# Shaping a nanobody against a PTS EIIA domain

The target is a PTS EIIA type-2 domain-containing protein from Chromatiales.

Target sequence: MNISEILEPGRVLGNVEARSKKRALEILSELLGHAGEECVANDIFENLVQREKLGCTALGRGVAVPHGRSPGLSGPAAAFVKLHEPVDFDAADGERVDLIFGLLVPEETTENQSAALADVTRLMADATLRGSLREATSSSTLYQLLADAADRLTT

Starting nanobody, numbered sequentially along the chain: QVQLQESGGGLVQAGGSLRLSCAASGNIDIFNAMGWYRQAPGKEREFVAGITSDGTTEYADSVKGRFTISRDNAKNTVYLQMNSLKPEDTAVYYCAVSAFGNAIPPPDEAYWGQGTQVTVSS

A model of the two together, with the target as the first chain:
Amino acid sequence: MNISEILEPGRVLGNVEARSKKRALEILSELLGHAGEECVANDIFENLVQREKLGCTALGRGVAVPHGRSPGLSGPAAAFVKLHEPVDFDAADGERVDLIFGLLVPEETTENQSAALADVTRLMADATLRGSLREATSSSTLYQLLADAADRLTT
Amino acid sequence: QVQLQESGGGLVQAGGSLRLSCAASGNIDIFNAMGWYRQAPGKEREFVAGITSDGTTEYADSVKGRFTISRDNAKNTVYLQMNSLKPEDTAVYYCAVSAFGNAIPPPDEAYWGQGTQVTVSS
């Protein structure tokens, strides 16, 4: 899966105010949903919460990758949120999360999610990228950093 | 790319012991959840045992008290010590690992080993 092909500028948002994991997932769900369709966002939120119940989606180092399957998608969808203040995600390393990369795949996808998640986890494992994302001051800069890093992974 | 190297299966008589191991490697810094599933002929794959990077363990009821899971975080390797083996433990045992911190690696996001046969004769 090529992350740069599924991440759109309109689904990357910096300086987000959220004081809880629940609120962060709500915002992420709205970014992943179709513009103006509240019922789609609610379904996405429910799916992300159901996955969190199987165990947290924090990777450590302030990163989480909420993920799941969603009906009605024609292909994978991605969104990125940088929080103004980090929130607790029950991460194994004890760090709070400020970098959130959401991933949805179509419910009817026959393959398991490990390959798609591997691309995201590899992207977010880059300490230089995480540092640059934390220094960025605009959503457009966040998008460009993510897109460029994703393109480097596919070469 | 994640790669899994399983070893330790084989043929053993009832009451015997085997130790399975699975070494995970690849472009992921840590595998937070590591564990084992098994599949007997004609049956669905079932969870056996799992362990998180912080040492939290989970066991299927059918193996509690007989099987012990452990891991070496420095080597990204998970071990399953199987004692008091019964003919009903006969199955292909699959290593499962996940980047996320679950004691039971969710099947839909786990990396899977190719499997190792365990056969317990009566």

All structures and binding outcomes here are computer predictions, not measurements.

## 1. F100G, G101D and E109D

Does the nanobody bind better with F100G, G101D and E109D in CDR3?

Prediction: No, about the same. Binder F100 rests against target T57, L59, V65, H67 and L117, whereas glycine only grazes L59. Binder D101 makes light contacts, and D109 keeps the glutamate's salt bridge to target R51 and hydrogen bond to H67 while adding packing against H67 and L117.

The pose shifts: binder D29 trades its salt bridge with target R61 for one with R122, and binder I30 settles against target A118 and T121. These gains may offset the missing ring. The starting design remains the template, meaning the best design so far.

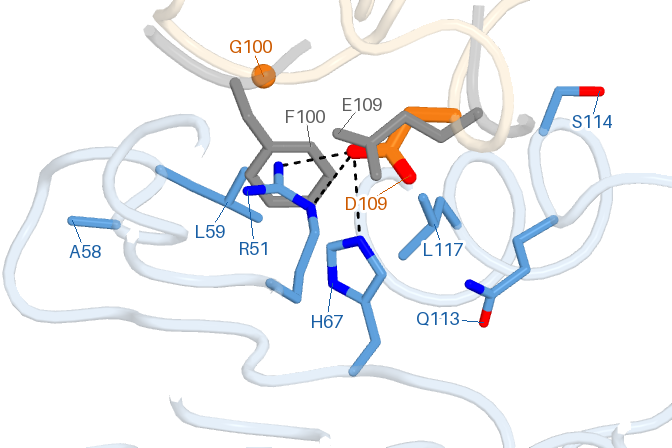
Binder E109D and F100G near target R51, L59, H67 and L117, with old side chains gray, new ones orange and target residues blue. Dashes in these pictures mark polar contacts in a single prediction; the text goes by what most predictions agree on, which may be fewer bonds.

## 2. E109V

How does E109V alter the interaction with the target?

Prediction: The modelled interaction is greatly diminished, and no reliable pose emerges. Valine cannot reproduce the glutamate's salt bridge to target R51 or its hydrogen bond to H67, which suggests that this site needs a carboxylate.

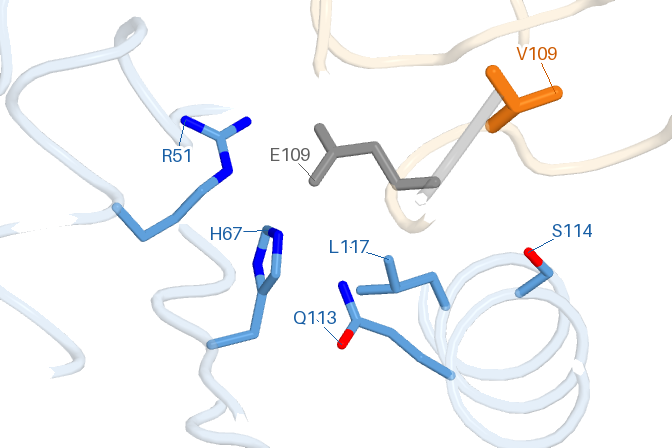
Binder E109V near target R51, H67 and L117.

## 3. S53V

If the template acquires S53V in CDR2, which way would binding move?

Prediction: Probably nowhere. The serine only brushes target A92, and valine finds no steady partner, so the position appears peripheral. Binder E109 gains packing against target R51, while binder D29 loses its salt bridge to target R61. The template stays.

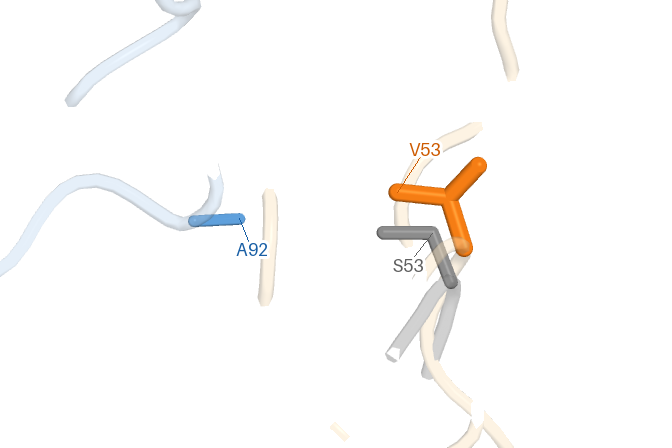
Binder S53V near target A92.

## 4. A99P, N102F and A110V

Do A99P, N102F and A110V compromise binding relative to the template?

Prediction: Yes, expected binding falls sharply, with no dependable pose. In the template, A99 lightly touches target L59 and T121, binder N102 lies against target G55, and the backbone of binder A110 hydrogen-bonds to target N112. Proline's rigidity or the added bulk may distort CDR3, but no single substitution can be blamed.

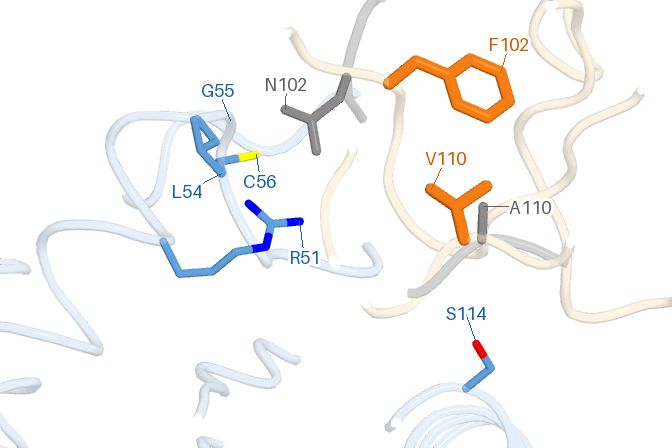
Binder N102F and A110V near target R51, G55, C56 and S114.

## 5. G101A

Does G101A improve complementarity at the interface?

Prediction: Yes, computed binding improves. The glycine skims target C56 and the alanine skims target A92, while binder D29 loses its salt bridge to target R61. These contacts do not explain the gain; alanine may steady the loop by limiting backbone freedom. This candidate becomes the template.

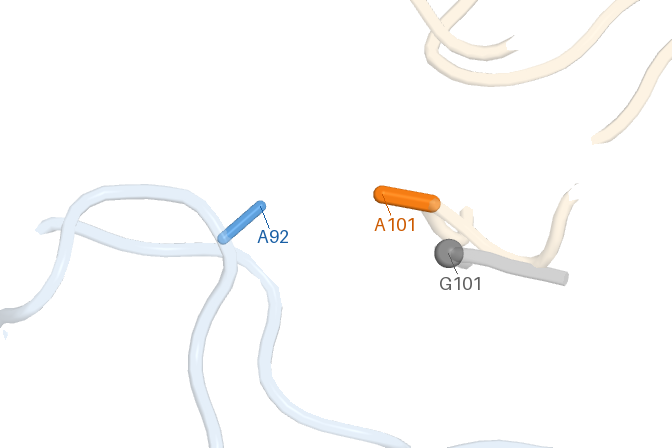
Binder G101A near target A92.

## 6. A101P, N102F and E109D

Do A101P, N102F and E109D compromise recognition of the target?

Prediction: Yes, modelled recognition suffers badly. Binder N102 hydrogen-bonds to target R51 and the C56 backbone and lies against G55; phenylalanine keeps none of this. Binder P101 still grazes target A92, and binder D109 retains the links to target R51 and H67.

Despite new packing elsewhere, binder F100 loses target V65, and binder Y111 loses its hydrogen bond to target S114. Removing the asparagine is a plausible cause, though the proline could also strain the loop.

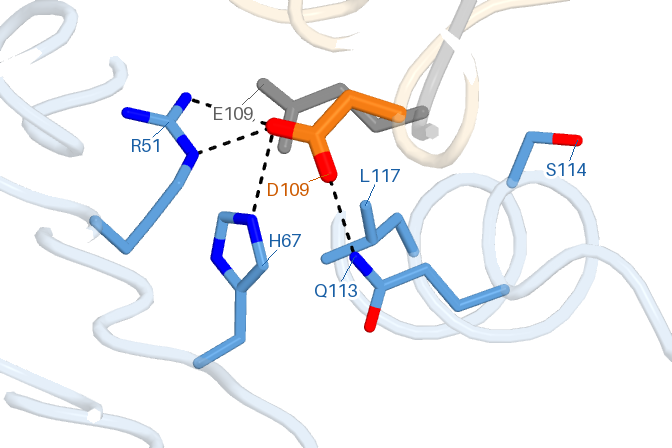
Binder E109D near target R51, H67, Q113 and L117.

## 7. D108F

Does the nanobody bind better with D108F?

Prediction: No, it is expected to bind far worse. Binder D108 forms a salt bridge with target R69, fits against N112 and Q113, and hydrogen-bonds to Q113, including backbone to backbone. Phenylalanine instead leans on target H67 and R69, and binder N102 and A110 lose hydrogen bonds too. Nonpolar packing seems a poor replacement for this polar network.

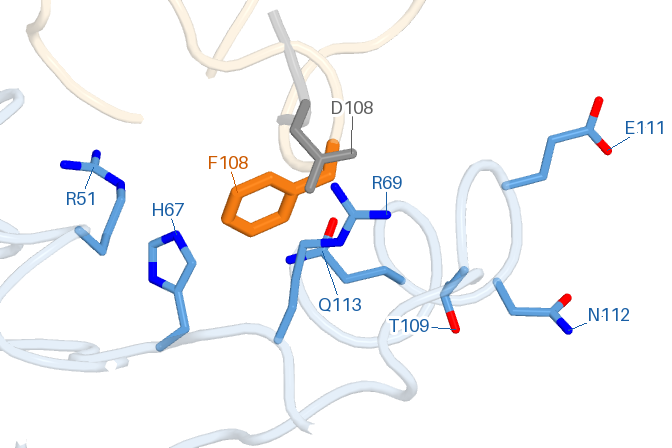
Binder D108F near target H67, R69, N112 and Q113.

## 8. N32Y, N102S and D108Q

How do N32Y, N102S and D108Q alter the interaction?

Prediction: The computed interaction is much weaker, and the nanobody cannot be placed with confidence. Binder N32, in CDR1, has only glancing contact with target L59. Serine at 102 may be too short to reach target R51 and C56, and glutamine at 108 lacks the charge that pairs with target R69. Their effects cannot be separated here.

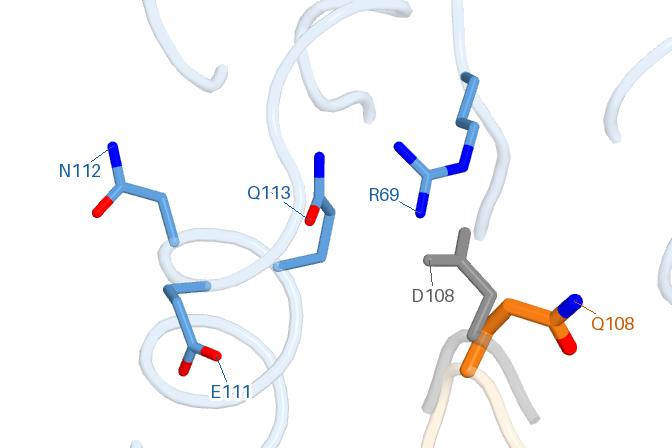
Binder D108Q near target R69, N112 and Q113.

## 9. D108E

If the template acquires D108E, which way would binding move?

Prediction: Steeply downward, most likely. Glutamate keeps the salt bridge to target R69 but gives up the contacts with N112 and Q113 for a backbone hydrogen bond to S114. Binder A110 and Y111 also lose hydrogen bonds. Charge alone appears insufficient: one extra methylene may push the loop out of register.

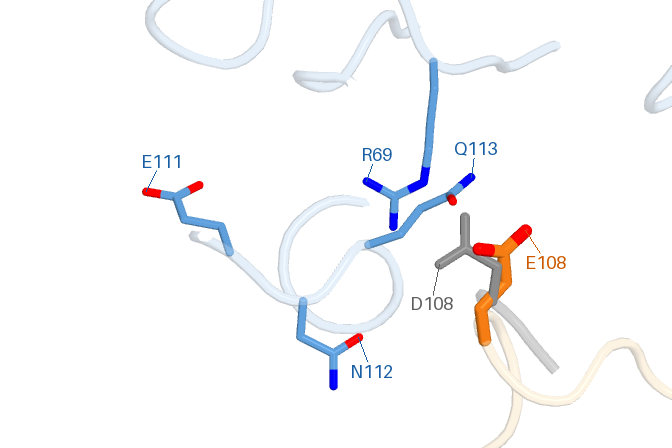
Binder D108E near target R69, N112 and Q113.

## 10. A99V

Does A99V compromise binding relative to the template?

Prediction: No, it is a predicted improvement. Alanine scarcely reaches target L59 and T121, while valine packs against T121 in a target helix. Its extra methyl groups probably fill a small gap. The template now carries G101A and A99V.

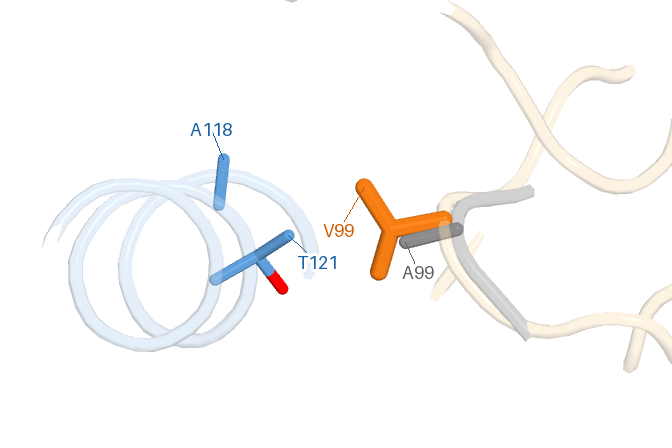
Binder A99V near target A118 and T121.

## 11. N27T, A101T and A110V

Do N27T, A101T and A110V improve complementarity at the interface?

Prediction: No, modelled binding worsens greatly, leaving no trustworthy pose. In the template, these positions respectively rest against target R122, graze A92 and make a backbone hydrogen bond to N112. All three replacements branch close to the backbone and may crowd their loops. Candidate 4 also carries A110V, which makes it a suspect, though neither candidate isolates it.

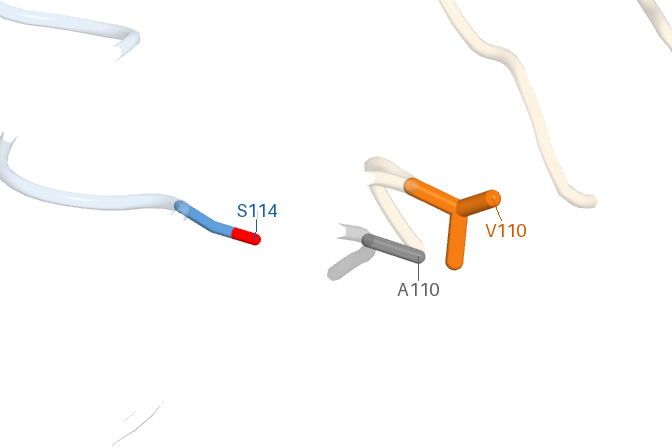
Binder A110V near target S114.

## 12. P106L

Does P106L compromise recognition of the target?

Prediction: No, computed recognition is essentially unaffected. Proline contacts target L54, and leucine reaches R51 as well. Binder V99 gains packing against target L59, and binder P107 a backbone hydrogen bond to target N112. However, binder N102 loses its hydrogen bonds to target R51 and C56, so gains and losses may cancel. The template stays.

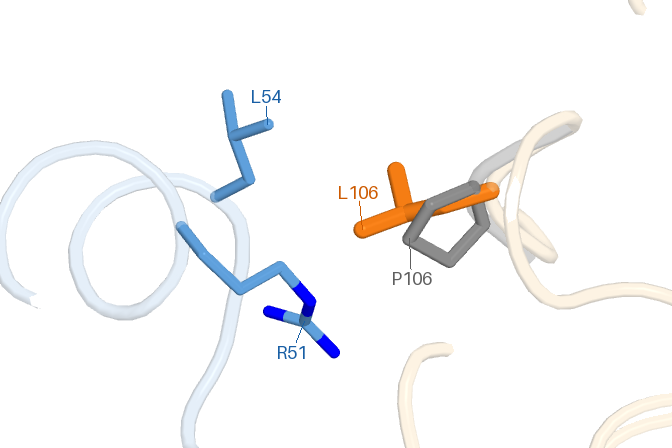
Binder P106L near target R51 and L54.

## 13. N27I

Does the nanobody bind better with N27I in CDR1?

Prediction: No, expected binding is about the same. Both side chains lie against target R122, so this contact does not seem to need an amide. The template keeps N27.

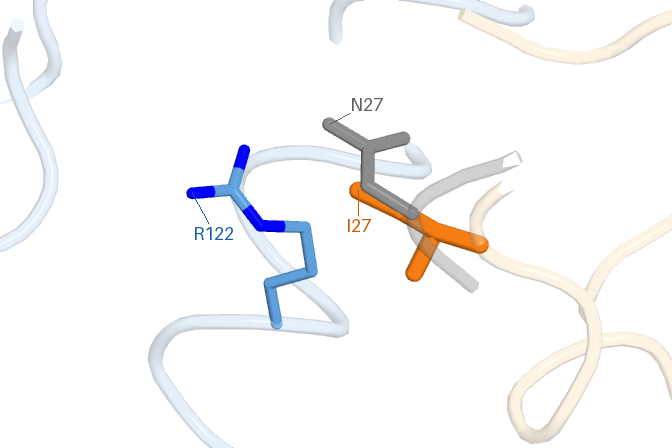
Binder N27I near target R122.

## 14. N27I, F100D and E109D

How do N27I, F100D and E109D alter the interaction?

Prediction: The modelled interaction is severely diminished, and the pose is uncertain. N27I is neutral alone, and D109 preserves the bonds to target R51 and H67 in other candidates. Suspicion therefore falls on F100D, which would put a charge against target L59, V65 and L117. Burying a carboxylate there may cost more than simply removing the ring, as candidate 1 does.

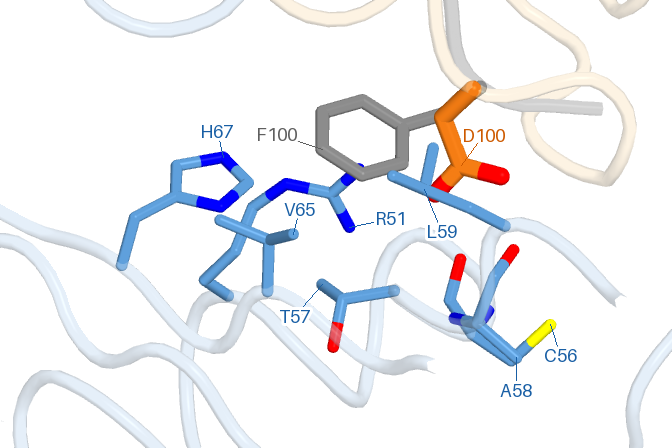
Binder F100D, laid onto the template's pose, near target T57, L59, V65 and H67.

## 15. E58G, P105I and P106L

If the template acquires E58G, P105I and P106L, which way would binding move?

Prediction: Upward, most likely. Binder positions 58 and 105 have no steady target contact before or after, while L106 again adds target R51 to the L54 contact. Binder I30 takes over from I28 against target A118 and R122 and also reaches T121; binder N102 loses its hydrogen bond to target R51.

Since P106L alone is neutral, one or both of its companions probably contribute indirectly, perhaps through loop shape. All three are carried forward.

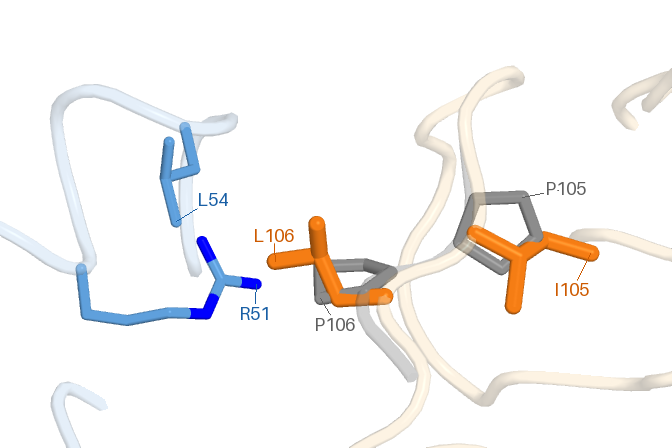
Binder P106L and P105I with target R51 and L54.

## What the target wants

Candidate 15 is the best design overall. It carries E58G, A99V, G101A, P105I and P106L, has a confidently modelled interface, and is predicted to bind far better than the start.

Final sequence: QVQLQESGGGLVQAGGSLRLSCAASGNIDIFNAMGWYRQAPGKEREFVAGITSDGTTGYADSVKGRFTISRDNAKNTVYLQMNSLKPEDTAVYYCAVSVFANAIILPDEAYWGQGTQVTVSS

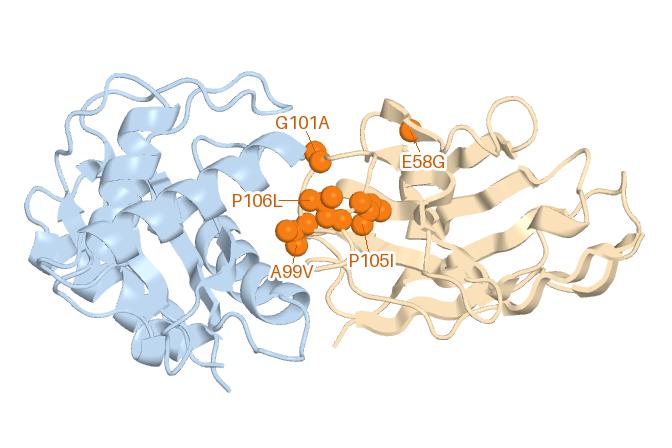
The final complex, with the target pale blue, the binder pale orange and side chains that differ from the start as orange spheres.

The predictions favor an interface carried by CDR3 and anchored by two acids: aspartate at 108 for target R69 and Q113, and a carboxylate at 109 for target R51 and H67. Around them, they favor valine at 99 against target T121 and alanine at 101. The best design also keeps F100 on the patch around target L59 and V65, N102 beside target G55 and C56, and A110 beside target N112. Binder L106 covers target R51 and L54, while binder I30 and Y111 line the target helix around A118.

The predictions argue against lengthening binder D108 or replacing either acid with a nonpolar residue. On weaker evidence, from combined substitutions, they also discourage aspartate at 100, phenylalanine at 102, proline at 99 or 101, and valine at 110.